# Minibinder replacements against a thioredoxin-like fold

The target was a thioredoxin-like fold domain-containing protein from Piscirickettsiaceae.

Target sequence: MKKTLLTLLLALMPWTLQAESPRWYVVLFVVDGCHFCEMMRERVIKPMIITGALPRQQFYEINMTRKGEWFYFDPMNAYLQKRDLYKHYDLGLFPTTVILDDRANLIGPKLVGITTAEKFRQKLKTALDKLEKTHRSPSEETRHAPTAHSRP

Starting binder: DDDDEAVFGAYFMKRGERYEITIYRNKKTGKRTVILRSDKGVYVQTFDDDDDDDLLPRALLFLRAVD

A model of the two together, with the target as the first chain:
């Protein structure tokens, strides 16, 4: 009876190591009346989604105009006020682009403002390409030797 | 100067006022000009070419200066 339960738990462990959620997110913070934000959306983000350089499912645009607004923030899997994101990411300038891991921690620095659309697109693509190389199969690398650092 | 190109742009609001920061770089000299525009006027500052191309610290100084 107890040996059977222990054997069942061991048989389930490989399933719990399988990562199904996104390993990273790109979040674009914008406000109303921001023409640089529109340039980022139209000349950087949309082209990168169309070409597949930025997966649509991993991209979120969040309008920060109303600080008291409650909303669902997917990278944290939580409802929070926009004001909480202002504090958490020290937001103040727009647009601001962040790359987040699956715990909503910054991967690299905040990308504040926009340069030229071409230079910004290249910078973002380079960062995402680096992520794809580093995070392509993290569960496979940790499958046989789990440690306290076995995360993506 | 006719050789200036926009190399940074950002927007913010503070105390109900709209602000826009644009940074230009002169192609010949490498000098950077920061322009802050608002309803209350325009602030302009020019500086020599920096060792790093990180424009964030300069934009943050303008954000704090309108406090």
């Amino acid at each position: 009876m107890k040996k059977t339960l222990l054997t069942l738990l061991l048989a389930l462990m490989p399933w719990t190591l399988q990562a199904e959620s996104p390993r990273w997110y790109v979040v674009l913070f914008v406000v109303d009346g921001c023409h640089f934000c529109e340039m980022m959306r139209e000349r950087v983000i949309k082209p990168m989604i169309i070409t597949g350089a930025l997966p649509r499912q991993q991209f979120y645009e969040i309008n920060m105009t109303r600080k008291g607004e409650w909303f669902y923030f997917d990278p944290m899997n939580a409802y929070l006020q926009k004001r909480d994101l202002y504090k958490h990411y020290d937001l103040g300038l727009f647009p601001t682009t962040v790359i987040l891991d699956d715990r909503a921690n910054l991967i690299g620095p905040k990308l504040v403002g926009i340069t030229t659309a071409e230079k910004f697109r290249q910078k973002l693509k380079t960062a995402l390409d680096k992520l794809e190389k580093t995070h392509r199969s993290p569960s496979e690398e940790t499958r046989h030797a789990p440690t306290a650092h076995s995360r993506p | 100067d006719d050789d200036d190109e926009a190399v940074f742009g950002a927007y913010f609001m503070k105390r109900g006022e709209r602000y826009e920061i644009t940074i230009y770089r002169n192609k010949k000299t490498g000098k950077r000009t920061v322009i802050l525009r608002s309803d209350k006027g325009v602030y302009v500052q020019t500086f020599d070419d920096d060792d790093d191309d990180d424009l964030l610290p300069r934009a943050l100084l303008f954000l704090r200066a309108v406090d």

Every structure and binding outcome here is a computed prediction, not a measurement.

## The binder's first two strands

Round 1 put alanine in place of Phe8 and isoleucine in place of Tyr11, both on the first strand. With these applied, predicted binding stayed about flat, and the start remained the running best. Position 8 traded target Val112 and Gly113 for Thr115. Position 11 traded target Val31 for Phe36, keeping its backbone hydrogen bond with Phe94. New contacts from binder Met13 to target Gly92 and Phe94 may have offset the lost rings.

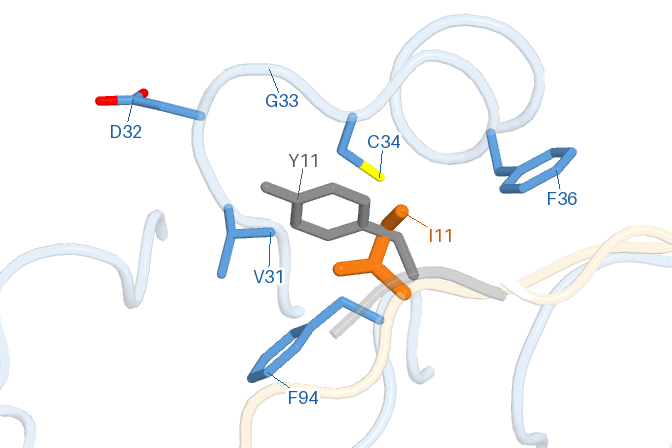
Isoleucine in place of Tyr11 near target Val31, Cys34, Phe36 and Phe94, with the old side chain gray, the new one orange and target residues blue. These views use one predicted model apiece and draw its polar contacts as dashes; the description keeps to bonds found in a majority of the models.

Round 2 tried serine in place of Thr22, on the second strand. The direction of predicted binding was upward, and serine was kept. Both residues only grazed target Phe36, so the contacts did not explain why losing a methyl group helped.

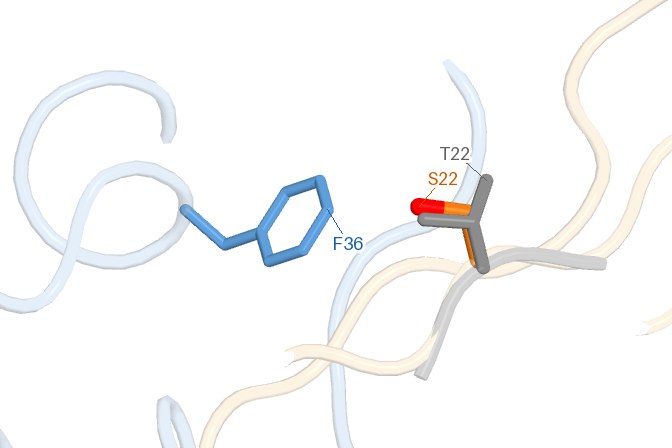
Serine in place of Thr22, beside target Phe36.

Round 3 assessed phenylalanine in place of Tyr11 and valine in place of Ile21. Predicted verdict: neutral, neither kept. The ring still lay against target Val31 and Cys34, suggesting that tyrosine's hydroxyl added little. Position 21, on the second strand, hardly reached target Phe36 either way.

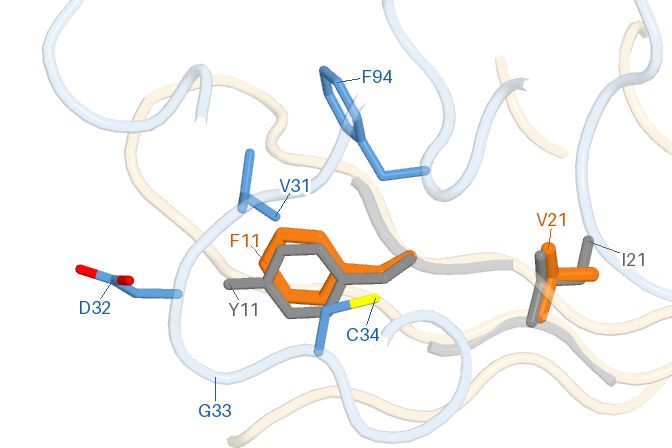
Phenylalanine in place of Tyr11 and valine in place of Ile21, with target Val31, Cys34 and Phe94.

In round 4, when methionine went in place of Tyr11, predicted binding rose, giving a new running best. Methionine preserved the packing against target Val31 and Cys34 and the backbone bond with Phe94, while binder Ala10 gained contact with target Leu93. A flexible, nonpolar side chain may have let the strand settle more comfortably.

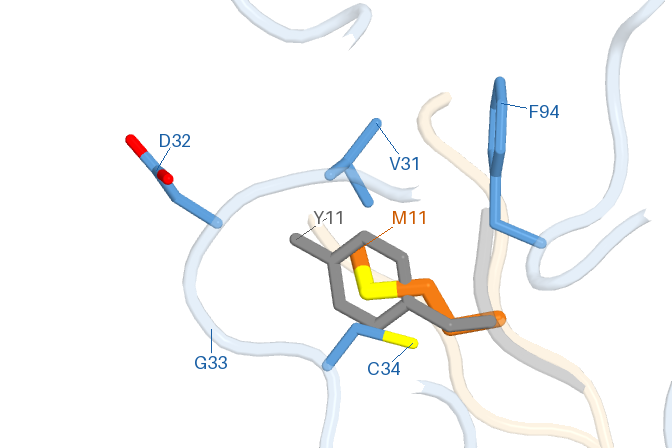
Methionine in place of Tyr11, near target Val31, Cys34 and Phe94.

Round 5 tried valine in place of Gly9, on the first strand. Predicted binding headed steeply downward, and valine was discarded. Glycine had made a backbone hydrogen bond with target Ile114; with valine, the binder could not be placed reliably. The close approach of the two backbones probably left no room for a branched side chain.

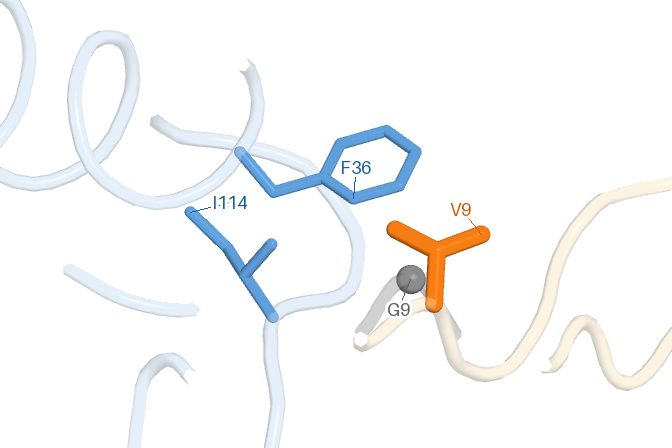
Valine in place of Gly9, with target Phe36 and Ile114.

Round 6 assessed glutamate in place of Phe8 and aspartate in place of Met11. Predicted verdict: a large loss, both dropped. The old residues had covered target Val112, Gly113, Val31 and Cys34, whereas the variant had no dependable bound arrangement. Burying carboxylates against nonpolar surface is costly, a plausible cause, though neither replacement was tested alone.

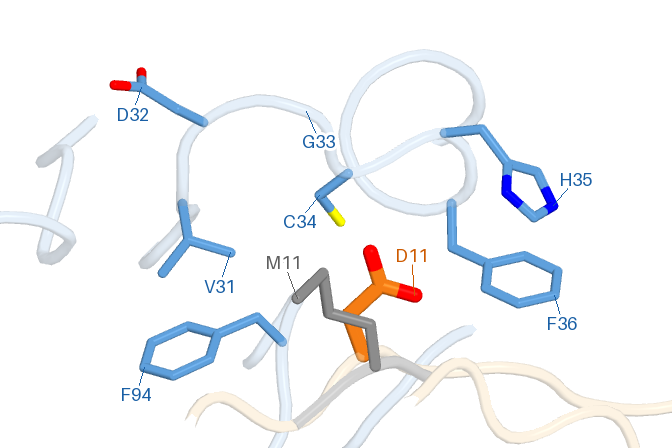
Aspartate in place of Met11, near target Val31, Asp32, Cys34 and Phe94.

With leucine in place of Phe8 in round 7, modelled binding held about level, and the running best stood. Leucine retained target Gly113 but lost Val112. Apparently a smaller hydrophobic group could stand in for the ring.

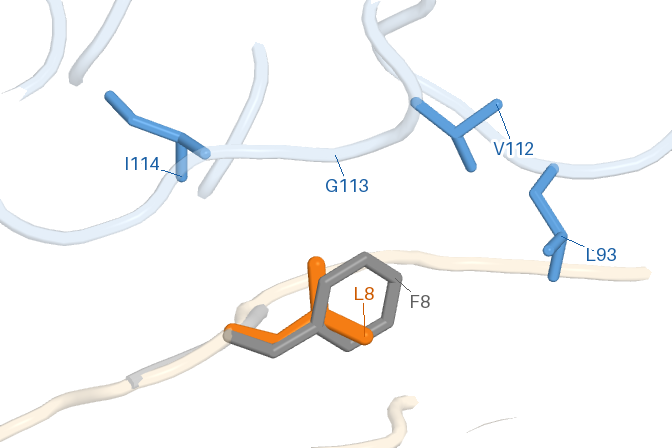
Leucine in place of Phe8, beside target Val112 and Gly113.

Round 8 combined valine in place of Phe8, tyrosine in place of Gly9, tryptophan in place of Met11 and threonine in place of Glu20. The predicted direction was sharply downward, and all were discarded. No trustworthy complex emerged to show new contacts. The set altered the first strand's contact residues along with second-strand Glu20, which had hydrogen-bonded to target His35 and rested against Phe36. Given round 5, losing glycine might have been enough.

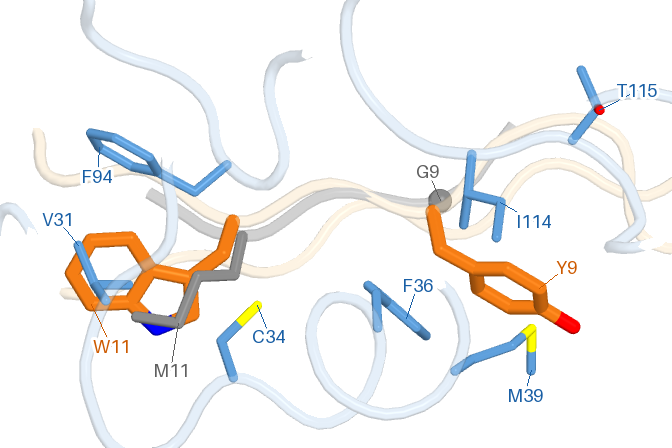
Tryptophan in place of Met11 and tyrosine in place of Gly9, with target Cys34, Phe36, Phe94 and Ile114.

Round 9 assessed isoleucine in place of Phe8 and lysine in place of Arg18, on the second strand. The computed verdict was a large loss, and neither stayed. Isoleucine gave up target Val112 and Gly113 and only brushed Ile114. Lysine lost arginine's hydrogen bond to the backbone of target Asp32. Binder Glu20 also left target Phe36, although binder Leu56 gained target Val112. Either isoleucine's branching near the backbone or the missing arginine bond could have been responsible.

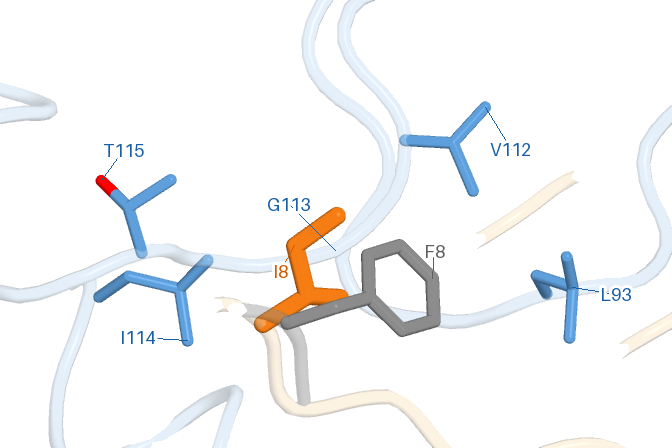
Isoleucine in place of Phe8, near target Val112, Gly113 and Ile114.

## The first strand and the helix

Round 10 put tyrosine in place of Phe8 and phenylalanine in place of Leu56, on the helix. With both applied, predicted binding barely moved, and neither was kept. Tyrosine added packing against target Ile114 and a hydrogen bond to the Val112 backbone, while binder Phe56 reached target Val112 as well as Leu93. Other contacts formed too, but binder Ala10 and Glu20 lost packing, possibly cancelling the gains.

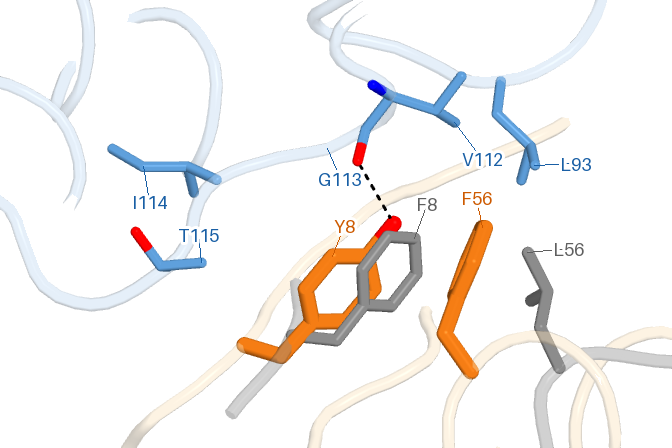
Tyrosine in place of Phe8 and phenylalanine in place of Leu56, with target Leu93, Val112 and Ile114.

Round 11 tried isoleucine in place of Ala10 and tyrosine in place of Phe12. Predicted binding showed no clear direction, so the running best stood. Position 10 shifted from target Leu93 to Val112 and Gly113, while position 12 stayed on Leu93. Even a new salt bridge between binder Asp52 and target Lys119 brought no net benefit, perhaps because binder Met11 lost target Val31.

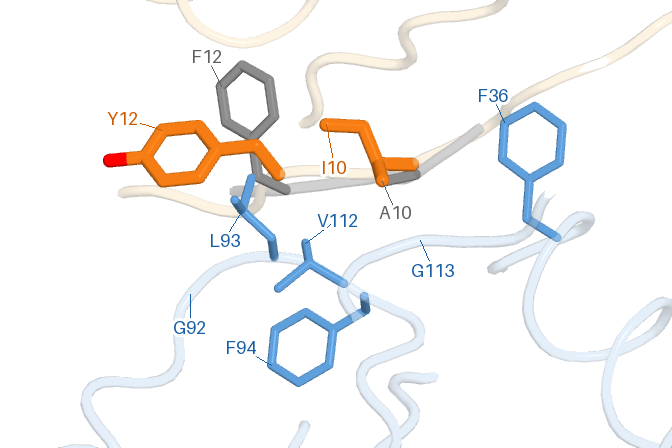
Isoleucine in place of Ala10 and tyrosine in place of Phe12, with target Leu93, Val112 and Gly113.

Round 12 assessed leucine in place of both Ala10 and Ala65. Predicted verdict: a gain, both carried forward. Binder Leu10 offered target Leu93 a larger nonpolar partner, while helix position 65 had no lasting target contact before or after. Binder Val7 and Met11 gained packing with target Thr116 and Phe94, respectively, and binder Arg18 bonded to the backbone of target Gly33. Leu10 seemed the likelier contributor, but it was not isolated.

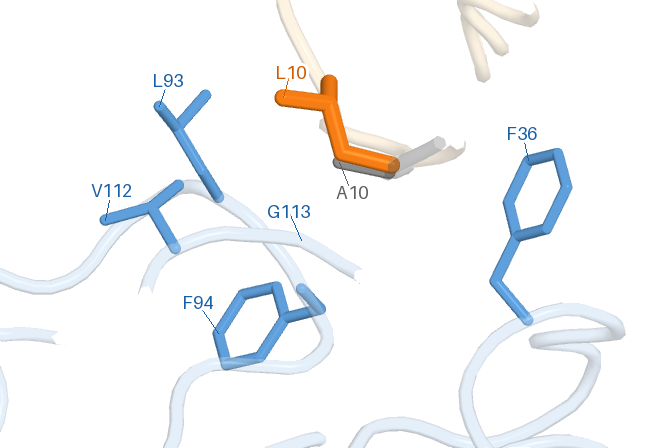
Leucine in place of Ala10, near target Leu93, Phe94 and Val112.

When round 13 put methionine in place of both Ala6 and Leu63, predicted binding went up, and the pair joined the running best. Ala6 had only skimmed target Thr116, whereas the longer methionine reached target Phe36 and Met39. Helix position 63 stayed against target Leu93. The added hydrophobic coverage was a plausible explanation, though the two effects were not separated.

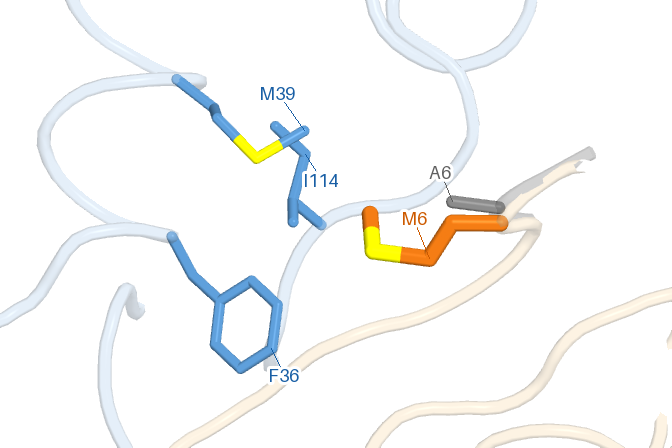
Methionine in place of Ala6, with target Phe36 and Met39.

## The strand contacts and their surroundings

Round 14 tried phenylalanine in place of Met11 and asparagine in place of Glu20. Predicted direction: essentially none, and both were set aside. Phenylalanine matched methionine's contacts with target Val31, Cys34 and Phe94. Asparagine stayed on target Phe36 but lost the hydrogen bond to His35, suggesting that this bond was dispensable or its loss compensated.

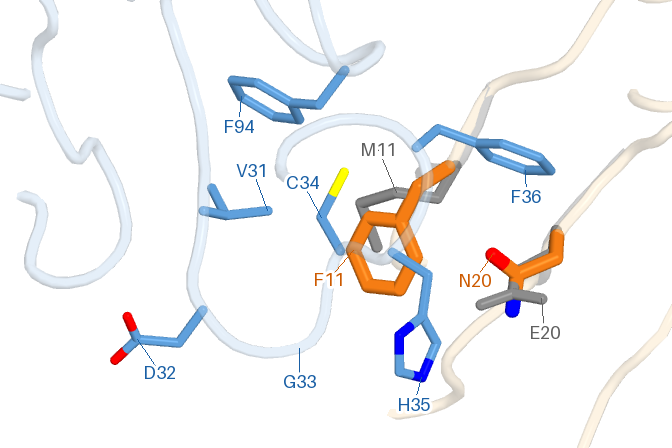
Phenylalanine in place of Met11 and asparagine in place of Glu20, with target Cys34, His35, Phe36 and Phe94.

Round 15 assessed isoleucine in place of Val7. The modelled verdict was neutral, and valine stayed. Both leaned on target Thr116, and the extra carbon found no new partner.

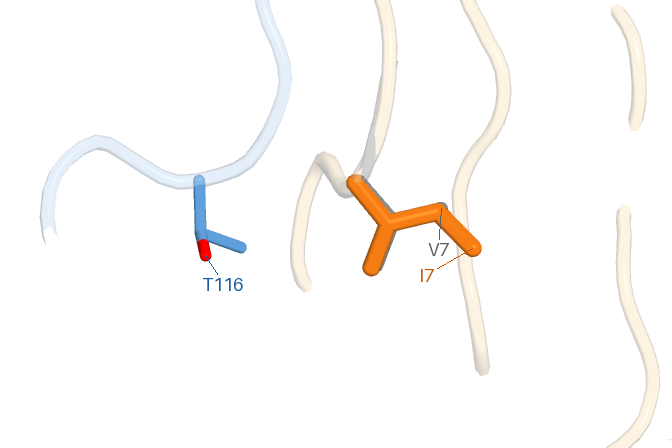
Isoleucine in place of Val7, beside target Thr116.

Round 16 put phenylalanine in place of Met11, threonine in place of Ser22, histidine in place of Leu55 and valine in place of Arg58. With these applied, predicted binding increased, and all were kept. Position 11 held the same partners, position 22 remained on target Phe36, and helix positions 55 and 58 made no persistent target contact. The contacts left the gain unexplained. The set also reversed round 2, so serine was not a fixed requirement.

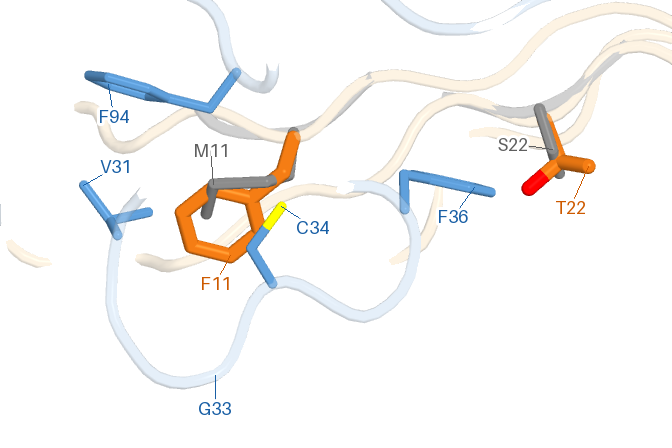
Phenylalanine in place of Met11 and threonine in place of Ser22, with target Val31, Cys34, Phe36 and Phe94.

Round 17 tried serine in place of Met13, on the first strand. Expected binding moved in neither direction appreciably, and methionine stayed. Each made only glancing contact with target Gly92, consistent with a tolerant position at the rim.

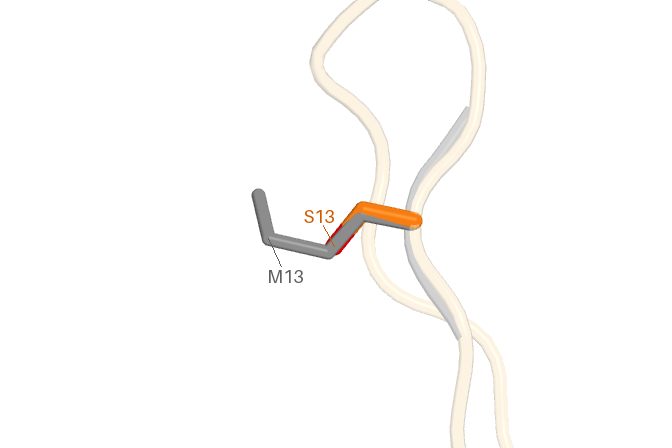
Serine in place of Met13, with no target residue near enough to draw.

Round 18 assessed lysine in place of Asp39, in a binder loop. Predicted verdict: neutral, aspartate retained. Neither residue engaged the target steadily, which probably explained why reversing the charge mattered so little.

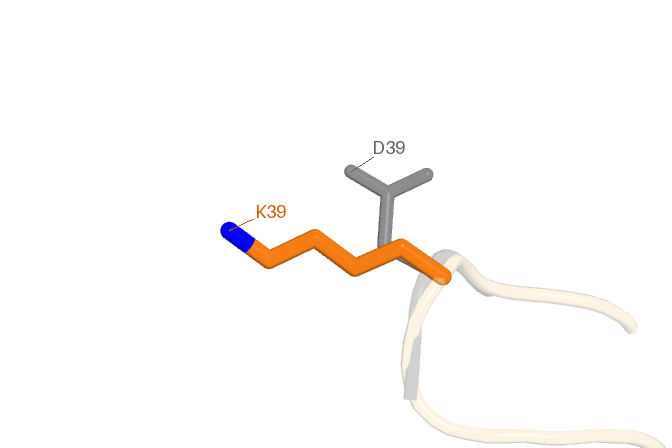
Lysine in place of Asp39, with no target residue within drawing range.

With lysine in place of Phe8 in round 19, predicted binding fell, and phenylalanine stayed. Lysine hydrogen-bonded to the backbone of target Val112 but surrendered the packing against Val112 and Gly113. The polar bond apparently did not repay the lost hydrophobic cover.

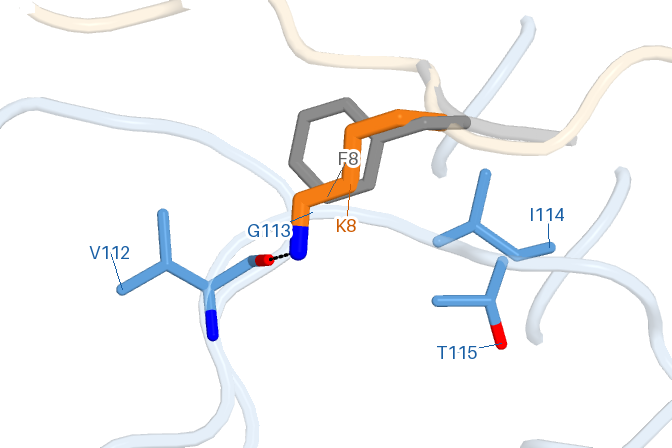
Lysine in place of Phe8, near target Val112 and Gly113.

## The whole interface

The overall best was the design from round 16, predicted to bind far better than the start, with a confidently modelled interface. It differed from the start by carrying Met6, Leu10, Phe11, His55, Val58, Met63 and Leu65.

Final binder: DDDDEMVFGLFFMKRGERYEITIYRNKKTGKRTVILRSDKGVYVQTFDDDDDDDHLPVALLFMRLVD

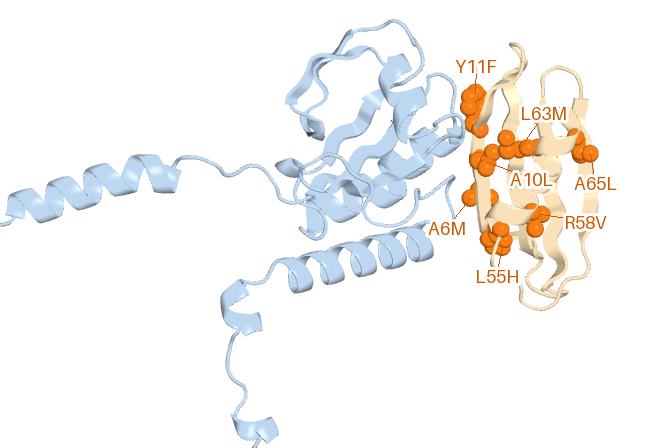
The final complex, with the target pale blue, the binder pale orange and side chains that differ from the start as orange spheres.

The predictions favored a mostly hydrophobic first strand held by backbone hydrogen bonds, from binder Gly9 to target Ile114 and from binder position 11 to target Phe94. Position 11 suited methionine or phenylalanine against target Val31 and Cys34. Position 8 suited phenylalanine over target Val112 and Gly113, with leucine tolerated, as was tyrosine in a paired replacement. Binder Met6, reaching target Phe36 and Met39, and binder Leu10 each belonged to a favorable pair.

Around that strand, the favored design set nonpolar Phe12 and Met63 against target Leu93, and its Leu56 against target Val112. Binder Glu20 and Thr22 rested on target Phe36, binder Arg18 bonded to the backbone of target Asp32, and binder Asp53 formed a salt bridge with target Lys119.

The predictions argued against bulk at position 9, lysine at position 8, acidic residues at 8 and 11 together, and isoleucine at 8 combined with lysine at 18. They favored preserving the close backbone pairing and its nonpolar cover, since an added hydrogen bond or salt bridge did not reliably improve modelled binding.